Q: How does the starting nanobody sit on its target, the small ribosomal subunit protein uS9 from the TACK group?

Target: MVDVIVSGKRKTAVARAIIREGVGRVVYNGYPIEAYPNEQAKQRIMEPLNIIPEKLRNQVDIFINARGGGFMGQADAARMAIGLGLVKYTGSDEIKRILTEYDRTILSGDPRRKEPKKFGGPGARRRFQKSYR

Starting nanobody: EVQLVESGGGLVQPGGSLTLSCAASGSPVSIYRNAWYRQAPGKKRELVAGIVGRDFTYYADSVKGRFTISRDNAKNSVYLQMNSLRAEDTAVYYCAVGAPSEDEMTHWGQGTLVTVSS

Modelled complex:
Amino acid sequence: MVDVIVSGKRKTAVARAIIREGVGRVVYNGYPIEAYPNEQAKQRIMEPLNIIPEKLRNQVDIFINARGGGFMGQADAARMAIGLGLVKYTGSDEIKRILTEYDRTILSGDPRRKEPKKFGGPGARRRFQKSYR
Amino acid sequence: EVQLVESGGGLVQPGGSLTLSCAASGSPVSIYRNAWYRQAPGKKRELVAGIVGRDFTYYADSVKGRFTISRDNAKNSVYLQMNSLRAEDTAVYYCAVGAPSEDEMTHWGQGTLVTVSS
Repeated sequence: MVDVIVSGKRKTAVARAIIREGVGRVVYNGYPIEAYPNEQAKQRIMEPLNIIPEKLRNQVDIFINARGGGFMGQADAARMAIGLGLVKYTGSDEIKRILTEYDRTILSGDPRRKEPKKFGGPGARRRFQKSYR
Repeated sequence: EVQLVESGGGLVQPGGSLTLSCAASGSPVSIYRNAWYRQAPGKKRELVAGIVGRDFTYYADSVKGRFTISRDNAKNSVYLQMNSLRAEDTAVYYCAVGAPSEDEMTHWGQGTLVTVSS
């Protein structure tokens, strides 16, 4: 099976992910993700992997190199690269929907930069959910 | 170069079943994403089911629970089992493959017609 290669970005951080048929290994910047010492970055990177079906997760290997920015920016870039890569690897609208329903920024990046500032969401967004818990 | 030939289409009554087959030659199906698409007259072609990697499968919502995709690597073939057929399943069905590195399917069969009618 041919490798899938994708990139993700967050501010100045860039991540490149390689996804191939495998046994569920995830290697981030040369280290197994399970051994990554920064727990917040690790959890951020793992988000797409924790919500997809186990049958998919357990039959791919993912190798990520991230550079630039800080380590949470790199984690965000890696998260995006993983999500884009899983969608491309499968060609599955179901995987895309699972990821998008969890967090739209996995596949489309974070729109919070000084954008020309209309709020992205139309009226439906305006009932802004000041989440009450 | 991979070549794909569908078979198994035909006329069937609502509630009936059909099995479509896609015979491949030239390359192993196992190195591609494999999928079935369909196109009804006047409509856009739509994904029906796909299989990728070892055995990860996925389906359009409209066919979940009724259709099953499978692949036999020894026969270099992909199958679509269609059960509980409905009139809206009437279409030309296409077998397609694409490398995972590609955004689109790269090789298509000629199609096989399925008609679901009383």

A: Mainly through CDR2. Numbering each chain sequentially, binder V52 rests against target Y89 and T90, while binder F56 nestles among target P53, L56, T90 and I95. Binder R54 and D55 hydrogen-bond to target Q59. Target K88 takes a backbone hydrogen bond from R33 in CDR1 and a salt bridge from D103 in CDR3. Every structure, gain and loss here is computed rather than measured.

Q: With that as the template, what do Y32L, R54H and F56Y do?

A: The modelled interaction gets much weaker, and no reliable pose remains. Binder Y32 has no steady contact to lose, but R54 lies against target Q59, and F56Y brings a hydroxyl into a largely nonpolar patch. No single mutation can be blamed.

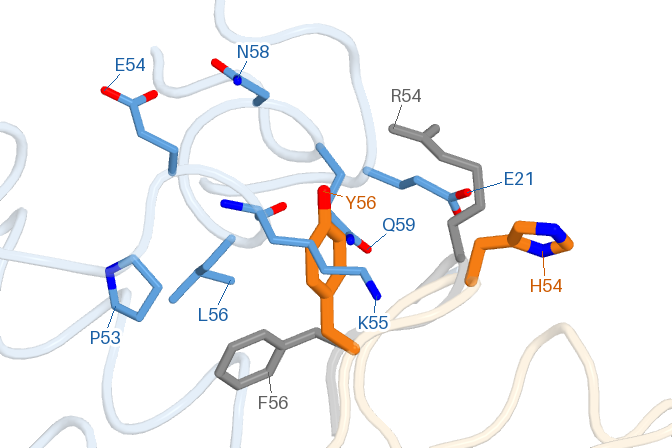
F56Y and R54H overlaid on the template's pose, with old side chains gray, new ones orange, and target residues, including P53, L56 and Q59, blue. These views use one predicted model apiece and draw its polar contacts as dashes; some don't hold up in repeat predictions, and the text doesn't count them.

Q: What about G53V?

A: It greatly weakens the predicted interaction. Binder G53 only grazes target E21, Q59 and Y89, and the mutant cannot be placed confidently. Valine, branching close to the backbone, may fit this loop poorly.

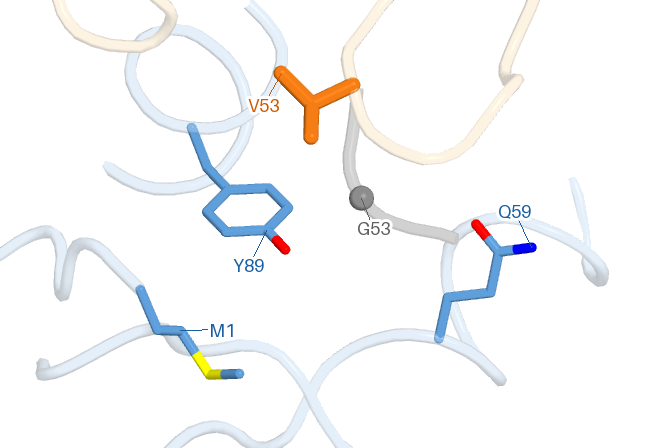
G53V beside target M1, Q59 and Y89.

Q: And V52A?

A: The modelled interaction gets stronger, making this the template. Alanine keeps target T90 but loses Y89. Elsewhere, binder I31 gains a backbone hydrogen bond with target V2, binder R33 meets target M1, and binder Y58 bonds to the backbone of target G91. The smaller side chain may let the nanobody settle differently.

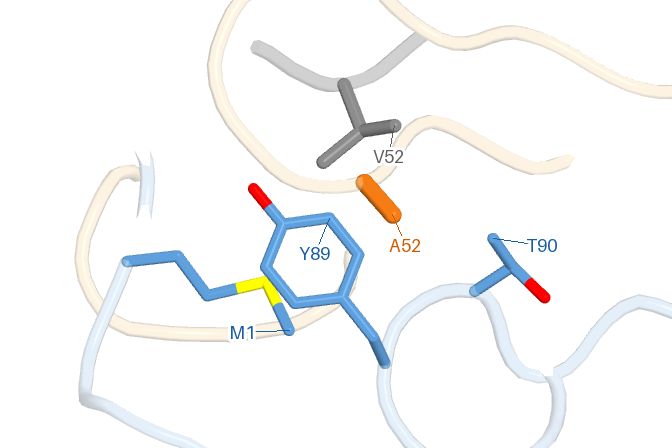
V52A with target M1, Y89 and T90.

Q: How do R54L, F56W and P100F fare?

A: The predicted interaction is far weaker, with no dependable pose. Leucine cannot reproduce arginine's hydrogen bond to the backbone of target G22. The larger rings may also crowd binder F56's nonpolar patch and the spot where binder P100 meets target M1 and V2.

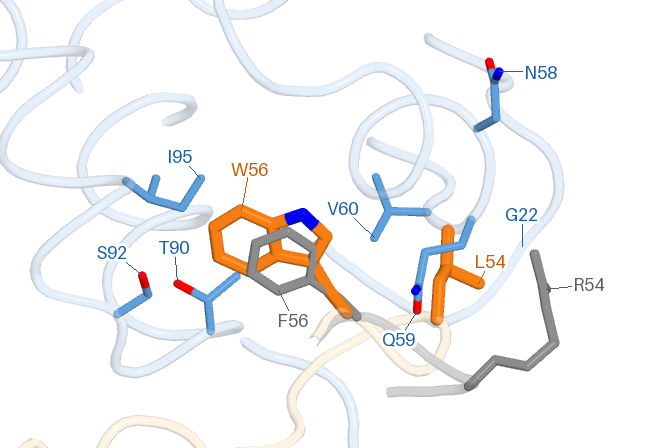
F56W and R54L overlaid on the template's pose, near target G22, Q59, T90 and I95.

Q: What does G53L do?

A: It makes the modelled interaction much weaker. Glycine skims target M1, E21, Q59 and Y89, whereas leucine leaves the pose uncertain. This template, carrying A52 and Y58, may not accommodate the extra bulk.

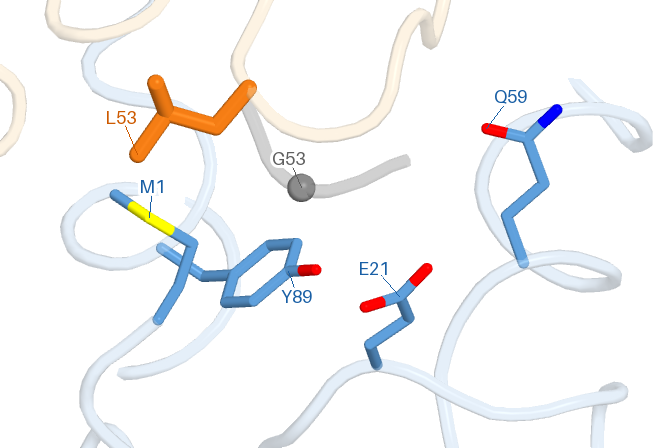
G53L among target M1, E21, Q59 and Y89.

Q: What about R54I, T57S and S101D?

A: The computed interaction weakens sharply, and the pose is unresolved. Isoleucine lacks arginine's hydrogen-bonding group for target G22. Binder T57 has no steady contact, and S101 only brushes target K88. An aspartate near that lysine looks attractive, but does not rescue this combination.

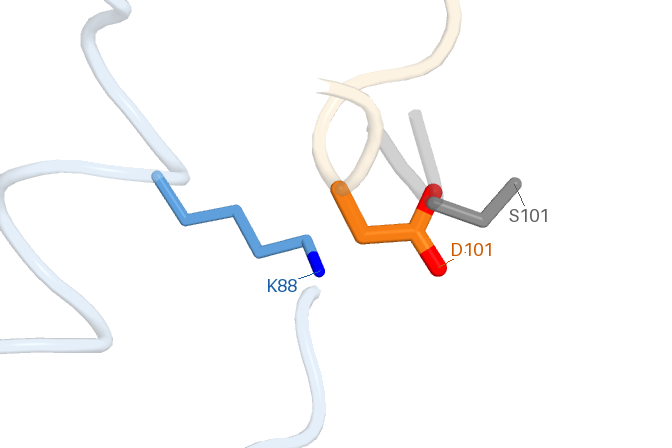
S101D overlaid on the template's pose, beside target K88.

Q: And S30M, I31F and D55Y?

A: A much weaker modelled interaction results, without a trustworthy pose. In the template, binder S30 and I31 pair backbone to backbone with target M1 and V2, and binder D55 hydrogen-bonds to target Q59. Larger side chains could disturb either area.

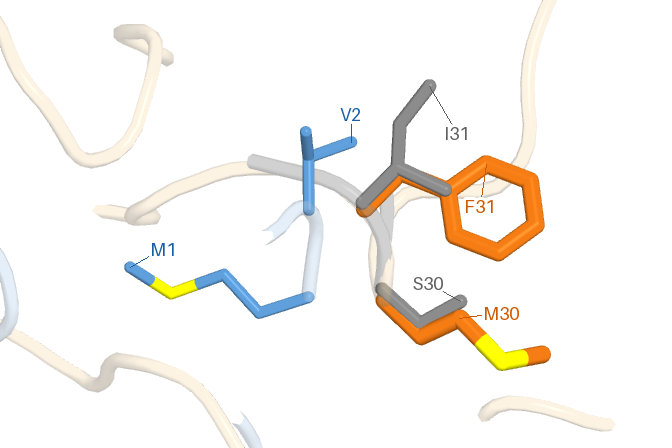
I31F and S30M overlaid on the template's pose, by target M1 and V2.

Q: What happens with I31G?

A: The predicted interaction gets weaker. The backbone bond to target V2 disappears, and binder R33 and P100 both lose target M1, although binder R54 gains a salt bridge with target E21. Glycine's flexibility may loosen CDR1, suggesting that even a backbone contact can depend on the side chain.

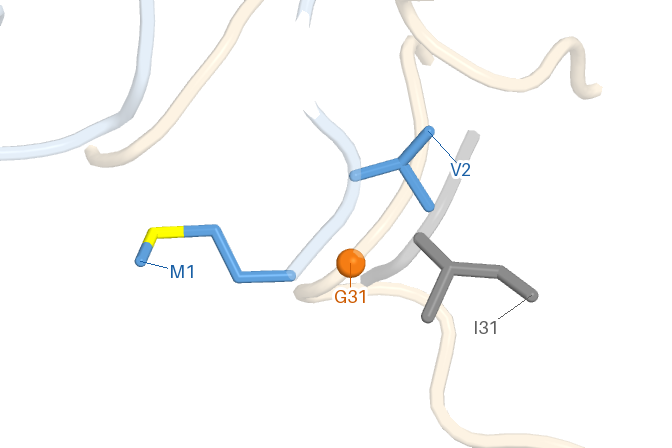
I31G with target M1 and V2.

Q: How about A52V, G53L and Y58T?

A: Together they strengthen the modelled interaction, and this mutant becomes the template. Binder L53 now fits against target E21, Q59, V60 and Y89, and binder V52 regains target Y89. Binder T58 gives up tyrosine's bonds to the backbone of target T90 and G91, merely grazing S92.

Binder R54, D55 and P100 gain contacts with target N58, Q59 and Y89, respectively, while CDR1 loses contacts with target M1, V2 and K88. Since G53L alone has the opposite effect, leucine apparently needs one or both accompanying mutations, perhaps to reposition the loop.

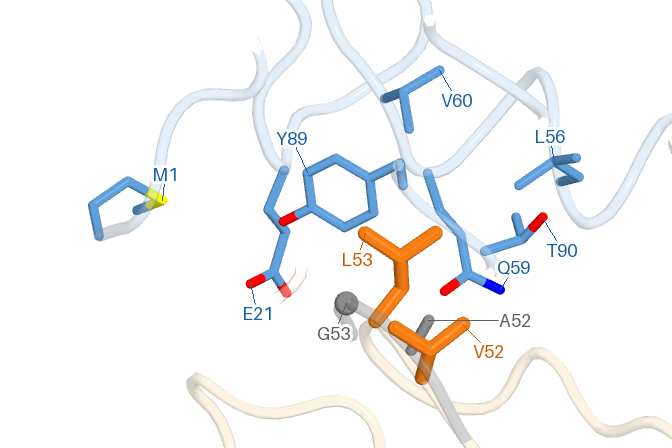
G53L and A52V with target E21, Q59, V60, Y89 and T90.

Q: What does R54F do?

A: The modelled interaction becomes far weaker, leaving no convincing pose. Arginine hydrogen-bonds to the backbone of target G22 and N58, which a phenylalanine side chain cannot do. This lone mutation suggests that those polar contacts matter.

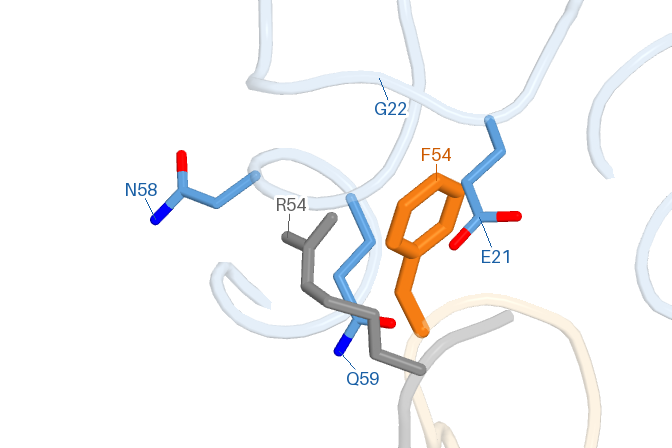
R54F overlaid on the template's pose, near target G22, N58 and Q59.

Q: And R33Y, R54L and S101Y?

A: They weaken the predicted interaction greatly, and placement becomes unreliable. Binder R54 again loses its hydrogen-bonding side chain. Tyrosines may also fit poorly where binder R33 meets target T90 and binder S101 skims target V2, D3, V4 and K88.

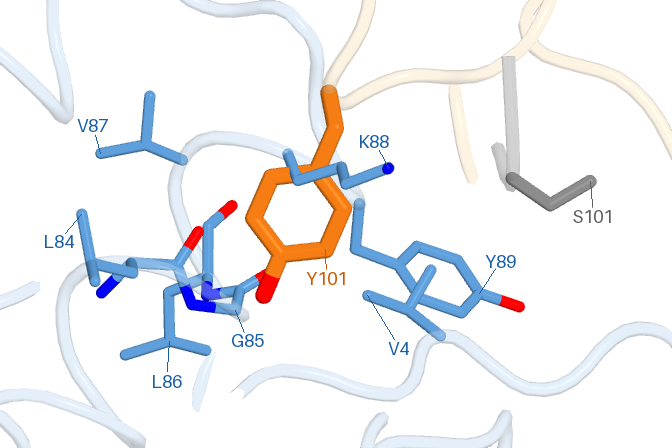
S101Y overlaid on the template's pose, near target V4, K88 and Y89.

Q: What comes of F56I?

A: A far weaker computed interaction, with no settled pose. Isoleucine is still hydrophobic, so the patch formed by target P53, L56, T90 and I95 seems to need phenylalanine's particular reach and flat shape.

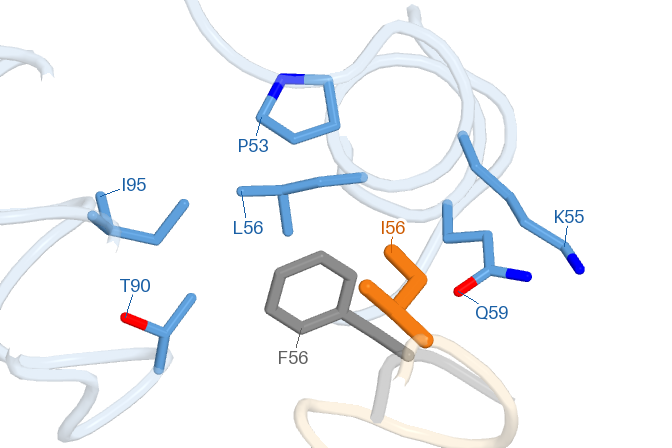
F56I among target P53, L56, T90 and I95.

Q: How do L53F, D55M and D103H turn out?

A: The modelled interaction gets much weaker, and no clear pose emerges. The mutant removes the acids behind two salt bridges, binder D55 to target K55 and binder D103 to target K88. It also puts a rigid ring where leucine meets target V60 and Y89. These effects cannot be separated.

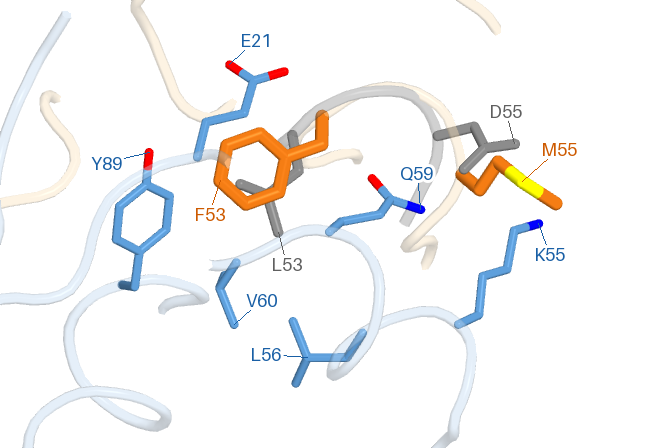
L53F and D55M overlaid on the template's pose, near target K55, Q59, V60 and Y89.

Q: What about D55S?

A: It weakens the predicted interaction. Serine keeps both hydrogen bonds to target Q59 but loses every contact with target K55, including the salt bridge. A new bridge from binder R54 to target E21 does not compensate, so aspartate's charge probably helps.

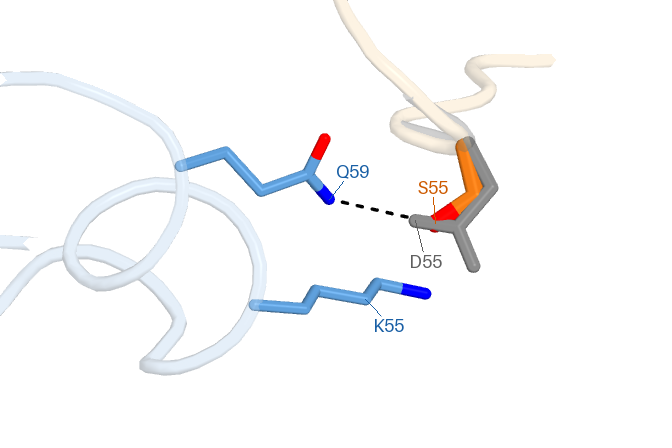
D55S beside target K55 and Q59.

Q: And L53Y, P100K and S101D?

A: Here the modelled interaction is much weaker, with no credible pose. Binder L53 and P100 both lean on target Y89, and a bulky phenol and a charged lysine could spoil that packing. Binder S101's faint contacts say little about its part.

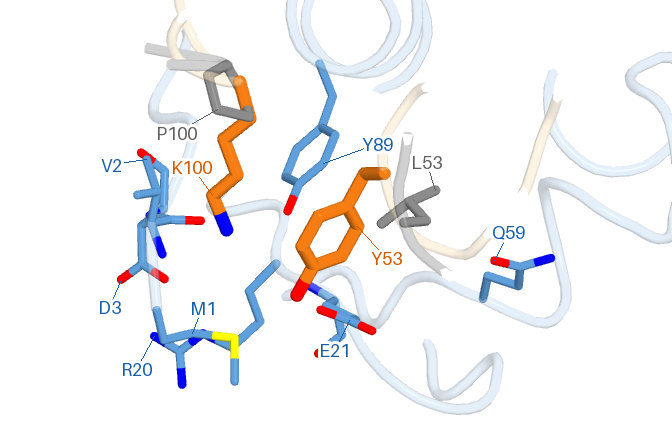
L53Y and P100K overlaid on the template's pose, near target V2, E21, Q59 and Y89.

Q: What do L53E, R54Y and D55T do?

A: The computed interaction weakens steeply, leaving the pose undetermined. Glutamate would bring negative charge near target E21, tyrosine is unlikely to match arginine's bonds to target G22 and N58, and threonine cannot form a salt bridge with target K55. Any of these could contribute.

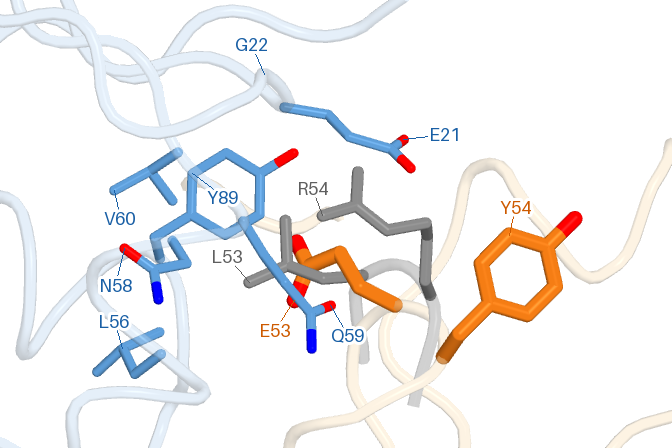
L53E and R54Y overlaid on the template's pose, near target E21, G22, N58 and Q59.

Q: How about L53G, T58Y and A99S?

A: The modelled interaction gets weaker. Glycine gives up leucine's close fit against target E21, Q59, V60 and Y89. Binder R54 loses target N58, and binder P100 loses target Y89. Binder Y58 recovers its bond to target T90, while binder position 99 has no steady contact either way. The lost leucine packing is a plausible cause, though not an isolated one.

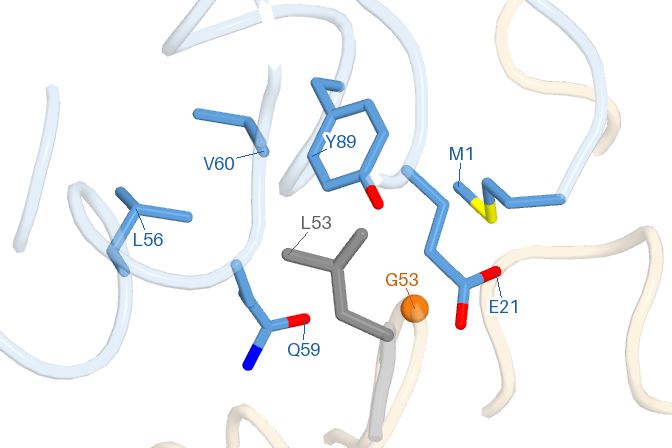
L53G with target E21, Q59, V60 and Y89.

Q: What happens with R33H?

A: The predicted interaction becomes much weaker, and the mutant has no reliable pose. In this template, binder R33 simply rests against target T90, a contact that does not explain so large a loss.

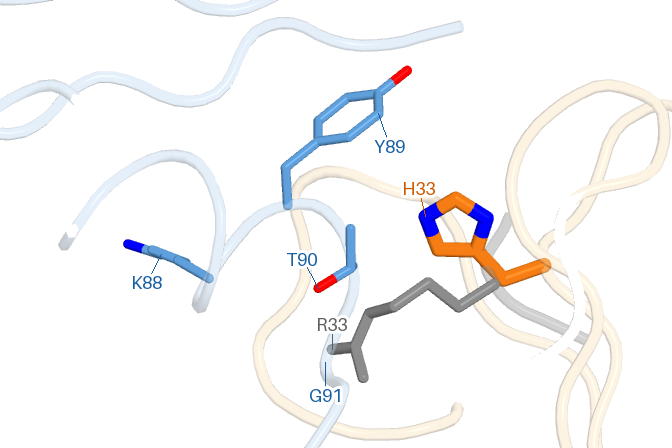
R33H near target K88, Y89, T90 and G91.

Q: Which design comes out best overall?

A: The template carrying G53L and Y58T, with V52 restored. Its modelled interaction is far stronger than the starting design's, and its predicted interface is moderately confident.

Final nanobody: EVQLVESGGGLVQPGGSLTLSCAASGSPVSIYRNAWYRQAPGKKRELVAGIVLRDFTTYADSVKGRFTISRDNAKNSVYLQMNSLRAEDTAVYYCAVGAPSEDEMTHWGQGTLVTVSS

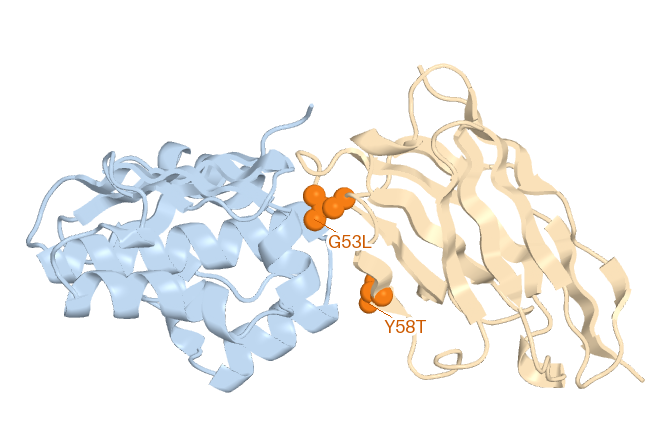
The final complex, with the target pale blue, the binder pale orange, and side chains that differ from the start as orange spheres.

Q: What does this target want from a binder?

A: The predictions favor a closely fitted CDR2: V52 and L53 against target Y89, R54 donating hydrogen bonds to the target backbone at G22 and N58, an acidic D55 by target K55 and Q59, and F56 in the nonpolar patch around target L56 and I95. Binder L53 is favored only in the company of V52 and T58.

Outside that loop, they favor keeping binder R33. Binder P100 against target V2 and Y89, and binder D103 paired with target K88, appear to add support, though neither is varied alone. They argue against hydrophobic replacements for binder R54, removing D55's charge, reshaping F56, or enlarging position 53 without regard to the surrounding residues.